Designing a minibinder against an ABC transporter permease

The target is an ABC transporter permease from Alphaproteobacteria.

Target sequence: MTNYVIDGHDLSKLFDESTSPISFSEDPREHIPNKGSIIYSVWNKEEKFIYVGISGLQKSLEKRSPLSRIISHSSGRRSGNQFCVYIHDFYVIPKLIKEGEYNPSIGVLDKLTKEFIHNNLFYRFVGFETDDSDAIVRSLENQIKSGALGISPILNGTTSP

Starting minibinder: DELEELLKKFLELLDEFKDSPIFPILKARFRSVAYFYKKGNPEFVIFLLKIHIKEIEDYLKKQ

Computed backbone of the complex, before any changes:
């Protein structure tokens, strides 16, 4: 049994296999609250921890939108979206090359990234609704990326690719 | 050499736009290119650079 506590916050729902991950093909509005902030973990079909992120960072409490980063990732659009860039470069492009597609149309790359995310990736999250929820999730993200829990995300850890 | 030429061009874009709102995306694209460069796969790096440079240039034309 692994202890997933950082600064008194229990993050077991972010990592515990007994917590069912959510597919990116599902409507995130059915799961993600419409207030506060979240920290989320992204997993592949082999249950590898590949990415950690945060959302709901607007300064004004009533403007916080924890959904926004999940919706952005789910779109596959690589403009303004570090996660989609990494998925594209590390998983989508190598697969296309392996399948013999040497010159894919640039116009379809976001669509292929979206399809990969929807078909192969899942997420878990933990929410915080206090006024300082933005500071909490920023601190937790930095500590997880640095390996504070003994696990680091493959794509965006501090020693990541 | 084509790899060197493309890397120079990408680094020039990165430096030119380091105060731009697109800089986080440029950094993400460079981080992945650098990873594959360190793995010693020059054909793949050339392929990635062509995609990234083309898309960044197209994005800047729309701004």
């Amino acid at each position: 049994m692994t202890n997933y506590v950082i600064d008194g916050h229990d993050l077991s729902k972010l990592f515990d296999e007994s917590t069912s991950p959510i597919s990116f093909s599902e409507d995130p509005r059915e799961h993600i609250p419409n207030k506060g902030s979240i920290i989320y973990s992204v997993w592949n079909k082999e249950e590898k921890f590949i990415y950690v992120g945060i959302s709901g960072l607007q300064k004004s409490l009533e403007k916080r939108s924890p959904l926004s980063r999940i919706i952005s990732h789910s779109s596959g659009r690589r403009s303004g979206n570090q996660f989609c860039v990494y998925i594209h470069d590390f998983y989508v492009i190598p697969k296309l090359i392996k399948e013999g597609e040497y010159n894919p149309s640039i116009g379809v790359l976001d669509k292929l990234t979206k399809e990969f995310i929807h078909n192969n990736l899942f997420y878990r999250f933990v929410g915080f609704e206090t006024d300082d929820s933005d500071a909490i999730v920023r601190s937790l993200e930095n500590q997880i990326k640095s390996g504070a829990l003994g696990i680091s995300p493959i794509l965006n850890g501090t020693t990541s690719p | 050499d084509e790899l060197e030429e493309l890397l120079k061009k990408f680094l020039e874009l990165l430096d030119e736009f380091k105060d731009s709102p697109i800089f986080p995306i440029l950094k993400a694209r460079f981080r992945s290119v650098a990873y594959f460069y360190k793995k010693g796969n020059p054909e793949f790096v050339i392929f990635l650079l062509k995609i990234h440079i083309k898309e960044i240039e197209d994005y800047l034309k729309k701004q």

All structures and binding effects described here are computed estimates, and only experiments could confirm them.

The first variant changes the binder by H52R. It scores far below the starting design, which remains the reference, the best design so far and the one on which each new variant is built. H52, on binder helix 3, forms a hydrogen bond with target D89. With arginine there, the model cannot settle on a reliable bound arrangement. Although a positive charge would seem to suit an aspartate, the long side chain and its broad tip may not fit where the compact histidine ring does.

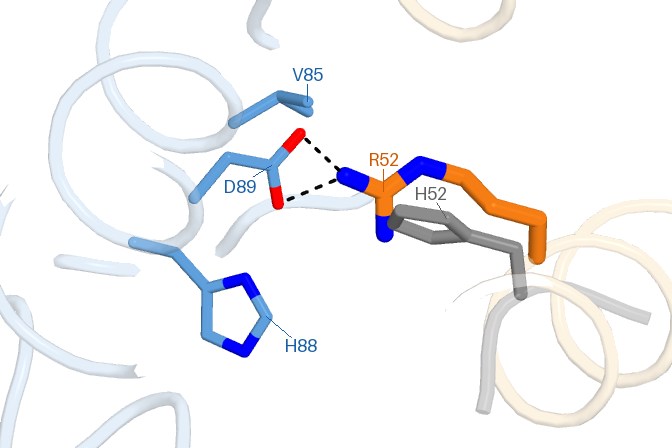
Binder change H52R near target V85, H88 and D89, with the old side chain gray, the new one orange and target residues blue. Here and below, any dashes link polar atoms that lie close in one sampled model; some don't hold up in repeat predictions, and the text doesn't count them.

The next variant carries I25S, on helix 2. The modelled interaction gets much stronger, and this becomes the reference. The isoleucine lay against target N81, a polar loop residue, whereas the serine hydrogen-bonds to the backbone of target R78 and rests against S79. A small hydroxyl group probably suits this polar loop better than a branched hydrocarbon. Elsewhere, binder S32 replaces A28 against target Y86, and binder I51 reaches target I106.

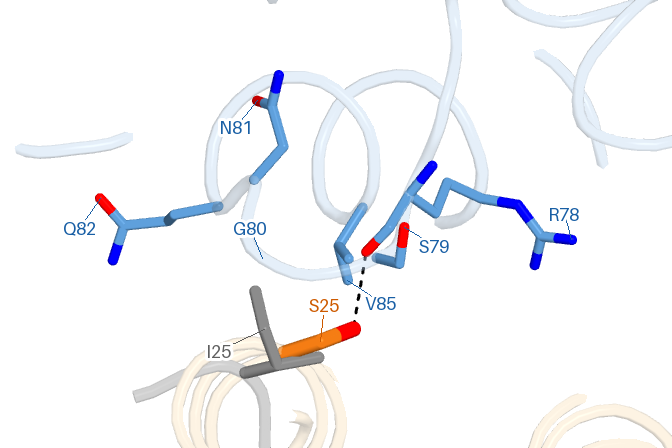
Binder change I25S beside target R78, S79, G80, N81, Q82 and V85.

F23Y, F44V and F47V are made together. The predicted effect is positive, and all three join I25S in the reference. Binder position 23 has no lasting target contact with either ring. On helix 3, V44 keeps target P94 and I97 but gives up I93, while V47 keeps target I93, I97 and Y102 but gives up P104. On helix 2, A28 and R31 gain contact with target Y86, and R31 adds a hydrogen bond to the backbone of target L155. Some packing is lost, including binder S25 against target S79. The smaller valines may let the helices settle more favorably, but no single change can take the credit.

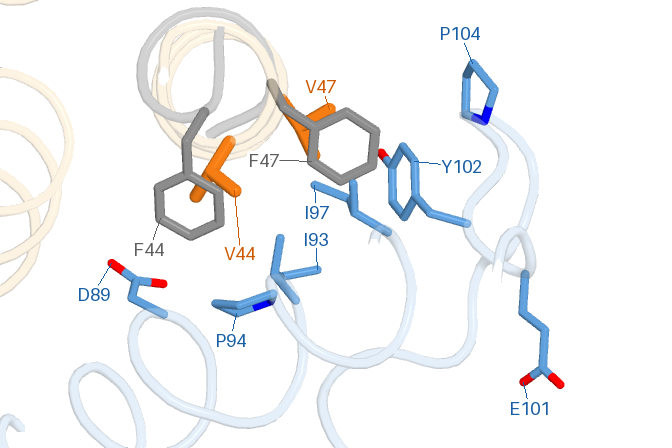
Binder changes F44V and F47V with target D89, I93, P94, I97, E101, Y102 and P104.

With L7M, K38D and E43P, the variant scores about level with the reference and is not kept. Binder positions 7 and 38 stay out of the interface. Position 43, on helix 3, trades the glutamate's contact with target I97 for a proline contact with target Y102. Packing gained along helix 3 and lost at binder A28 and I51 brings no evident net benefit.

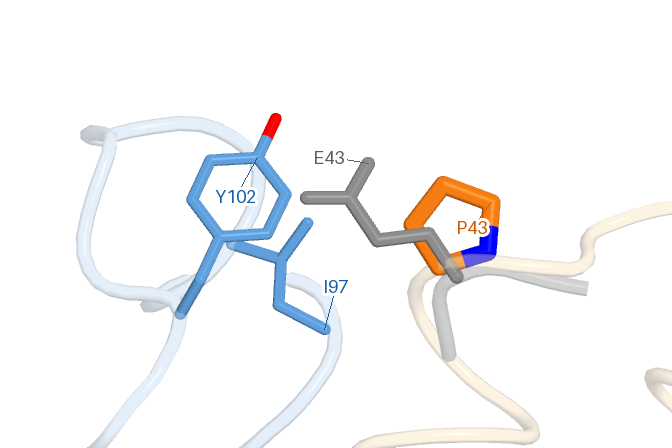
Binder change E43P beside target I97 and Y102.

Combining D1S, R29Q and K38D has a neutral predicted effect, so the reference stands. Of these binder residues only R29 meets the target, lying against V85 and close to the like charge of R78. Glutamine removes that potential repulsion but only grazes target V85 and D89, so any electrostatic relief may be small or offset by looser packing.

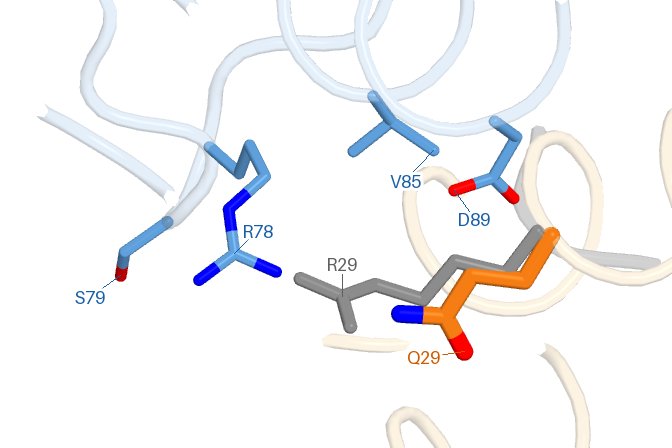
Binder change R29Q with target R78, S79, V85 and D89.

V47Y is tried alone. The modelled interaction gets weaker, and valine stays. Tyrosine touches the same target residues, I93, I97 and Y102, so its larger ring finds no new partner. Meanwhile binder I51 loses target Y102, although binder E55 gains target I106. A plausible reading is that the ring crowds a nonpolar patch that valine already covers.

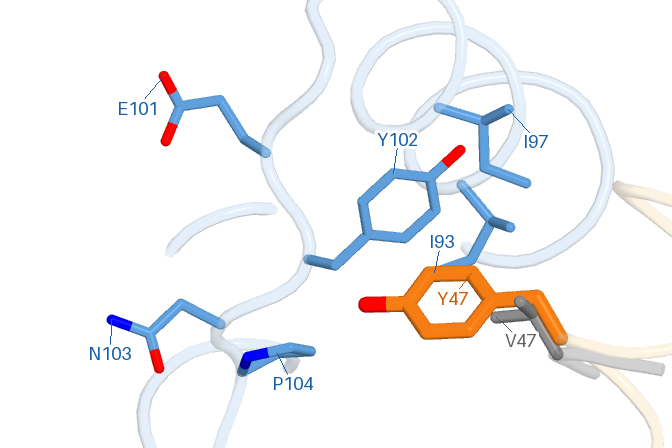
Binder change V47Y with target I93, I97, E101, Y102, N103 and P104.

A variant with D15E, N41D and K62N is about as likely to bind as the reference, by the model, and is set aside. These binder positions lie in helix 1, a loop and helix 3, and none engages the target before or after. Binder A28 slips away from target Q82 and V85 at no apparent cost.

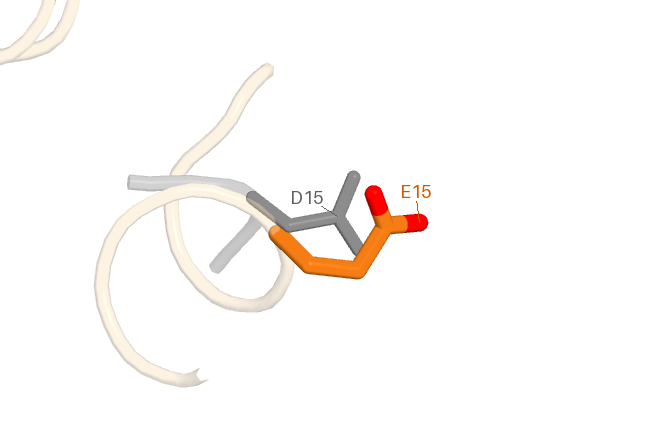
Binder change D15E, with no target residue near enough to draw.

Next comes S32I, on helix 2. Its predicted effect is negative, and the serine is retained. S32 hydrogen-bonds to target D89 while fitting against both D89 and F90. Isoleucine keeps that packing and adds target Y86, but has no hydroxyl to offer the carboxylate. Binder R31 also loses target Y86 and its hydrogen bond to the backbone of target G157. New links, a salt bridge from binder R29 to D89 and a hydrogen bond from R31 to the backbone of target P161, do not make up the difference. The lost hydroxyl and the added bulk may both contribute.

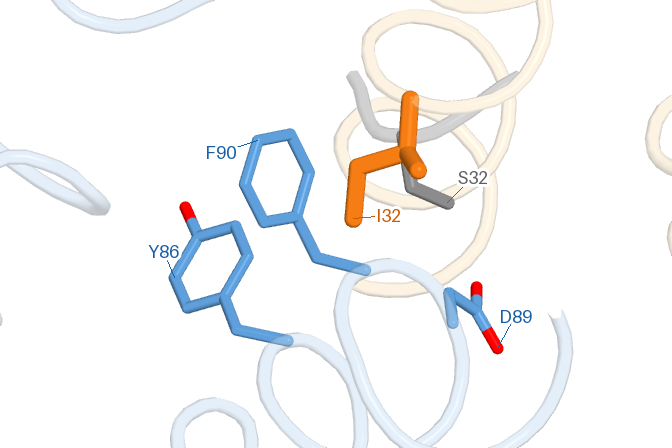
Binder change S32I beside target Y86, D89 and F90.

N41D by itself leaves the modelled interaction essentially unchanged and is not adopted. Neither asparagine nor aspartate in this binder loop holds a contact with the target, so the added charge has no direct partner there.

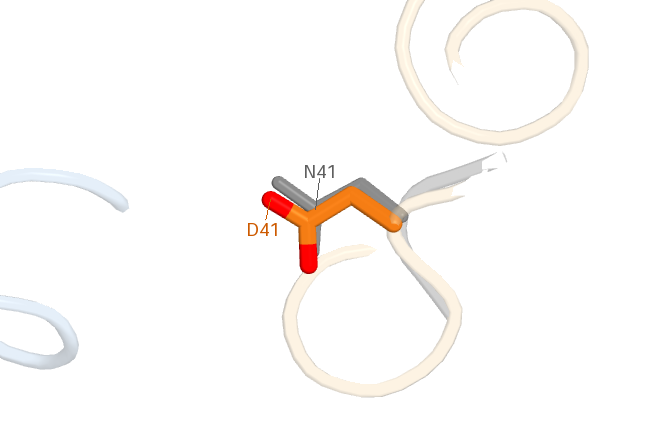
Binder change N41D, with no target residue within drawing distance.

The combination of L7M, L14K and L60I scores alongside the reference without replacing it. The first two changes are on helix 1 and the third is on helix 3. All lie outside the interface, which probably explains why even exchanging a leucine for a charged lysine makes little difference.

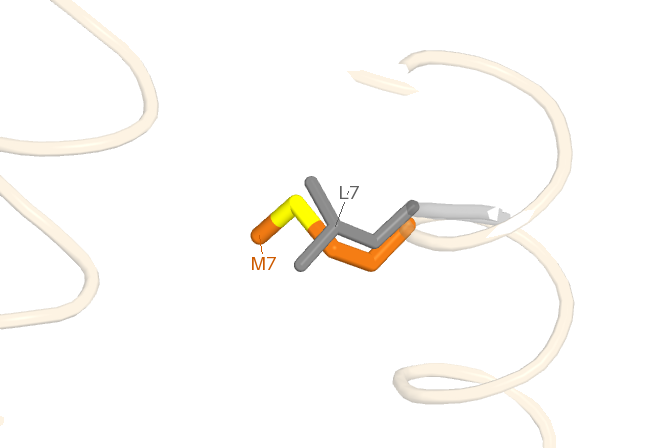
Binder change L7M, with no target residue close enough to show.

R29Q now appears alone. The predicted effect is neutral, and the reference keeps its arginine. This time the glutamine maintains the packing against target V85, and the backbone of binder P24 gains a hydrogen bond to target Q82. Since removing the charge brings no benefit even with the packing intact, repulsion from target R78 seems to be a minor burden.

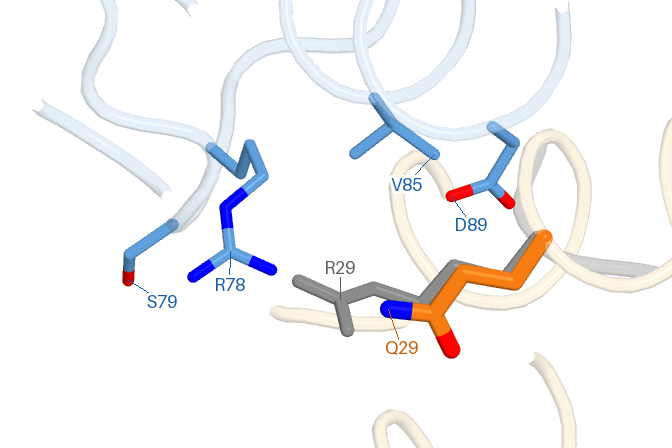
Binder change R29Q beside target R78, S79, V85 and D89.

Another variant brings together P24D, V47F and E55G. By the model it is much less likely to bind, and it is discarded. Binder position 24 only brushes target Q82 in either form. Phenylalanine at 47 reaches target P104 again, but binder I51 loses target Y102, as it did with V47Y. Glycine at 55 removes the salt bridge to target R78 and, being a poor helix former, may loosen helix 3. Both the ring and the glycine are reasonable suspects, but their effects cannot be separated here.

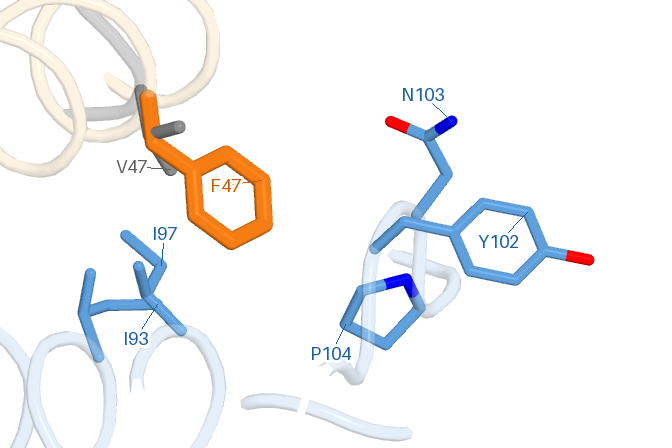
Binder change V47F with target I93, I97, Y102, N103 and P104.

With I56L, the modelled interaction is neither stronger nor weaker, and the reference is unchanged. This conservative exchange on helix 3 adjoins binder E55, but neither side chain makes sustained contact with the target.

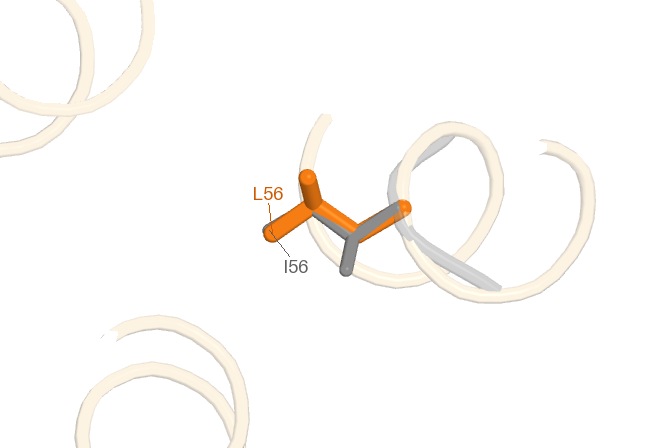
Binder change I56L, with no target residue near enough to appear.

R31A, Y35R and E43L together score about the same as the reference and are not carried forward. Alanine at 31 still touches target Y86 but cannot make the arginine's hydrogen bonds to the backbone of target L155 and G157. One helical turn along, the new R35 keeps the tyrosine's contact with target F90 and bonds to the backbone of target I154 and L155. One arginine may thus stand in for the other. Binder L43 adds target Y102 to the existing contact with I97, while other packing along helix 3 shows both gains and losses.

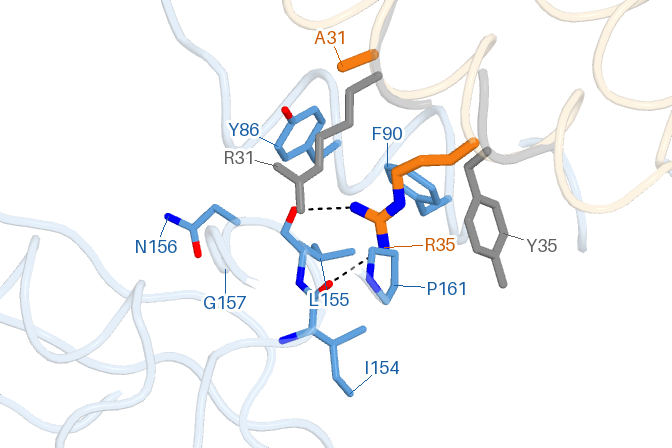
Binder changes R31A and Y35R with target Y86, F90, I154, L155, N156, G157 and P161.

For R29E, F36Y and V47I, the predicted effect is strongly negative, and none is kept. The binder shifts on the target. Although glutamate could in principle attract target R78, binder E29 finds no stable partner and loses target V85. Binder Y36 keeps target F90 but not P94, and binder I47 retains only target I97. Binder E43 and V44 also come away from the target. Much of the nonpolar contact is therefore undone, though the contacts do not reveal which change causes the shift.

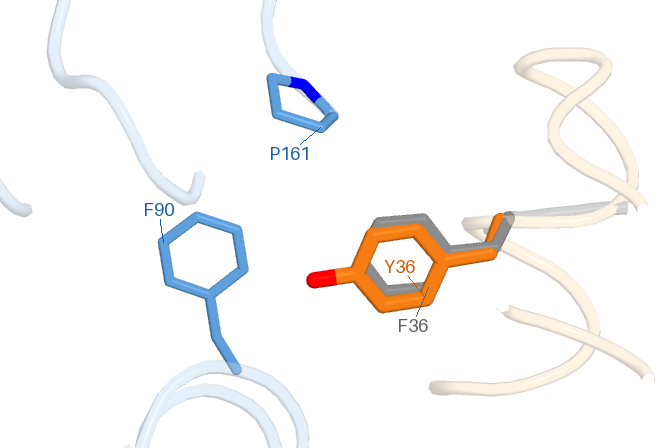
Binder change F36Y near target F90 and P161, with the old binder laid onto the new pose.

The single change E43V makes no appreciable difference to predicted binding, so glutamate remains. E43 lies against target I97, which the shorter valine scarcely reaches. Binder R31 gains hydrogen bonds to the backbone of target S160 and P161, but bonds to a chain end, which is often mobile, may be worth little.

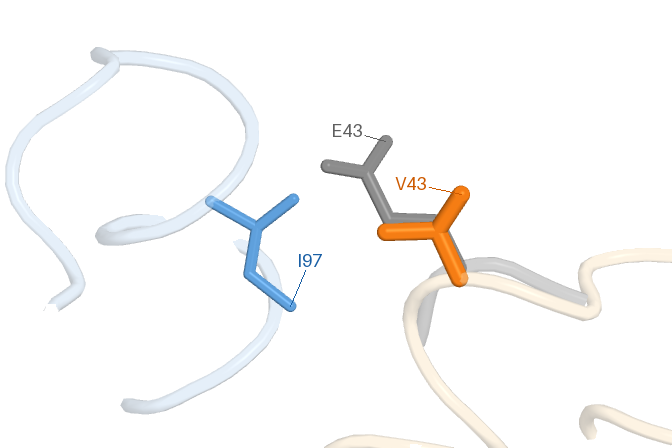
Binder change E43V beside target I97.

A variant carrying R29Q, I51R and H52K scores on a par with the reference and does not displace it. Binder Q29 still rests on target V85. I51 lay among target H88, I93, Y102 and L109, whereas arginine keeps only Y102, adds a hydrogen bond to it and approaches the like charge of target R78. Binder E55 loses its salt bridge to R78. Lysine at 52 forms a salt bridge with target D89, which may compensate. Positive charge at 52 is thus tolerated in this setting, suggesting that the trouble with H52R lies in the arginine's shape or its surroundings.

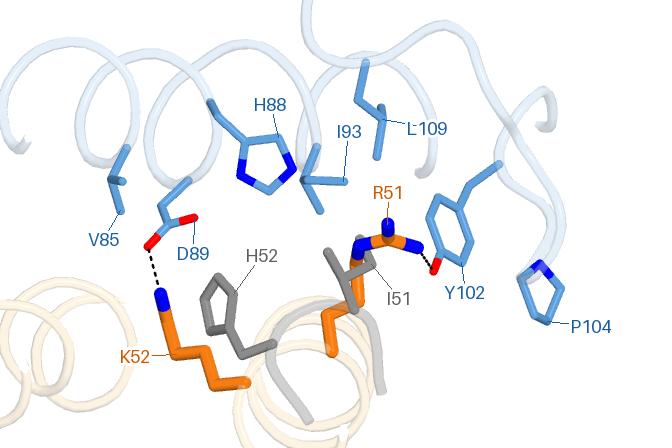
Binder changes I51R and H52K with target V85, H88, D89, I93, Y102, P104 and L109.

The best design overall carries F23Y, I25S, F44V and F47V. It scores far above the starting design, and its interface is predicted with confidence.

Final sequence: DELEELLKKFLELLDEFKDSPIYPSLKARFRSVAYFYKKGNPEVVIVLLKIHIKEIEDYLKKQ

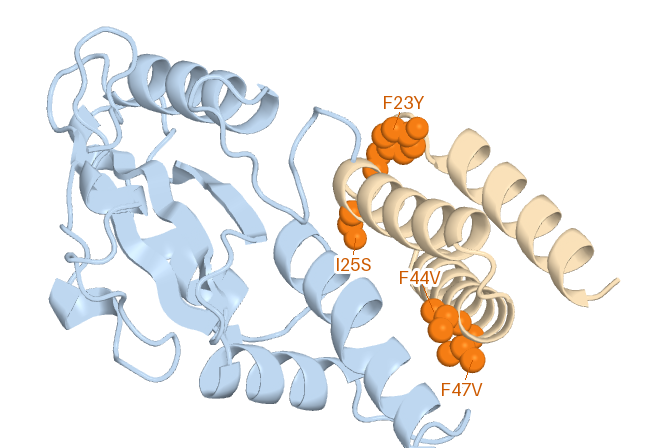
The whole final complex, with the target pale blue, the binder pale orange and side chains that differ from the start as orange spheres.

The predictions favor a binder whose helices 2 and 3 offer polar partners to target D89 and nonpolar surfaces to the residues around it. Binder S32 and H52 both hydrogen-bond to D89, and isoleucine at 32 or arginine at 52, each introduced alone, weakens the modelled interaction. At binder position 25, serine is strongly preferred to isoleucine. S25 is not among the final design's steady contacts, so removing hydrophobic bulk beside the target's polar loop may matter as much as adding a hydrogen bond.

For the nonpolar surface, the favored arrangement puts binder A28 against target V85 and Y86, binder Y35 and F36 against target F90, and binder V44, V47, L48 and I51 across target I93, P94, I97 and Y102. Compact valine is the best supported choice at 47, where aromatic rings are best avoided. An arginine at binder position 31, or perhaps 35, can bond to the target backbone around L155. Binder E55 pairs with target R78, although one variant loses that bridge without a net penalty. E55G, P24D, R29E, F36Y and V47I deserve caution, with the caveat that each appears only within an unfavorable combination. The predictions give little reason to alter binder position 43 or the tested sites in helix 1 and the loops.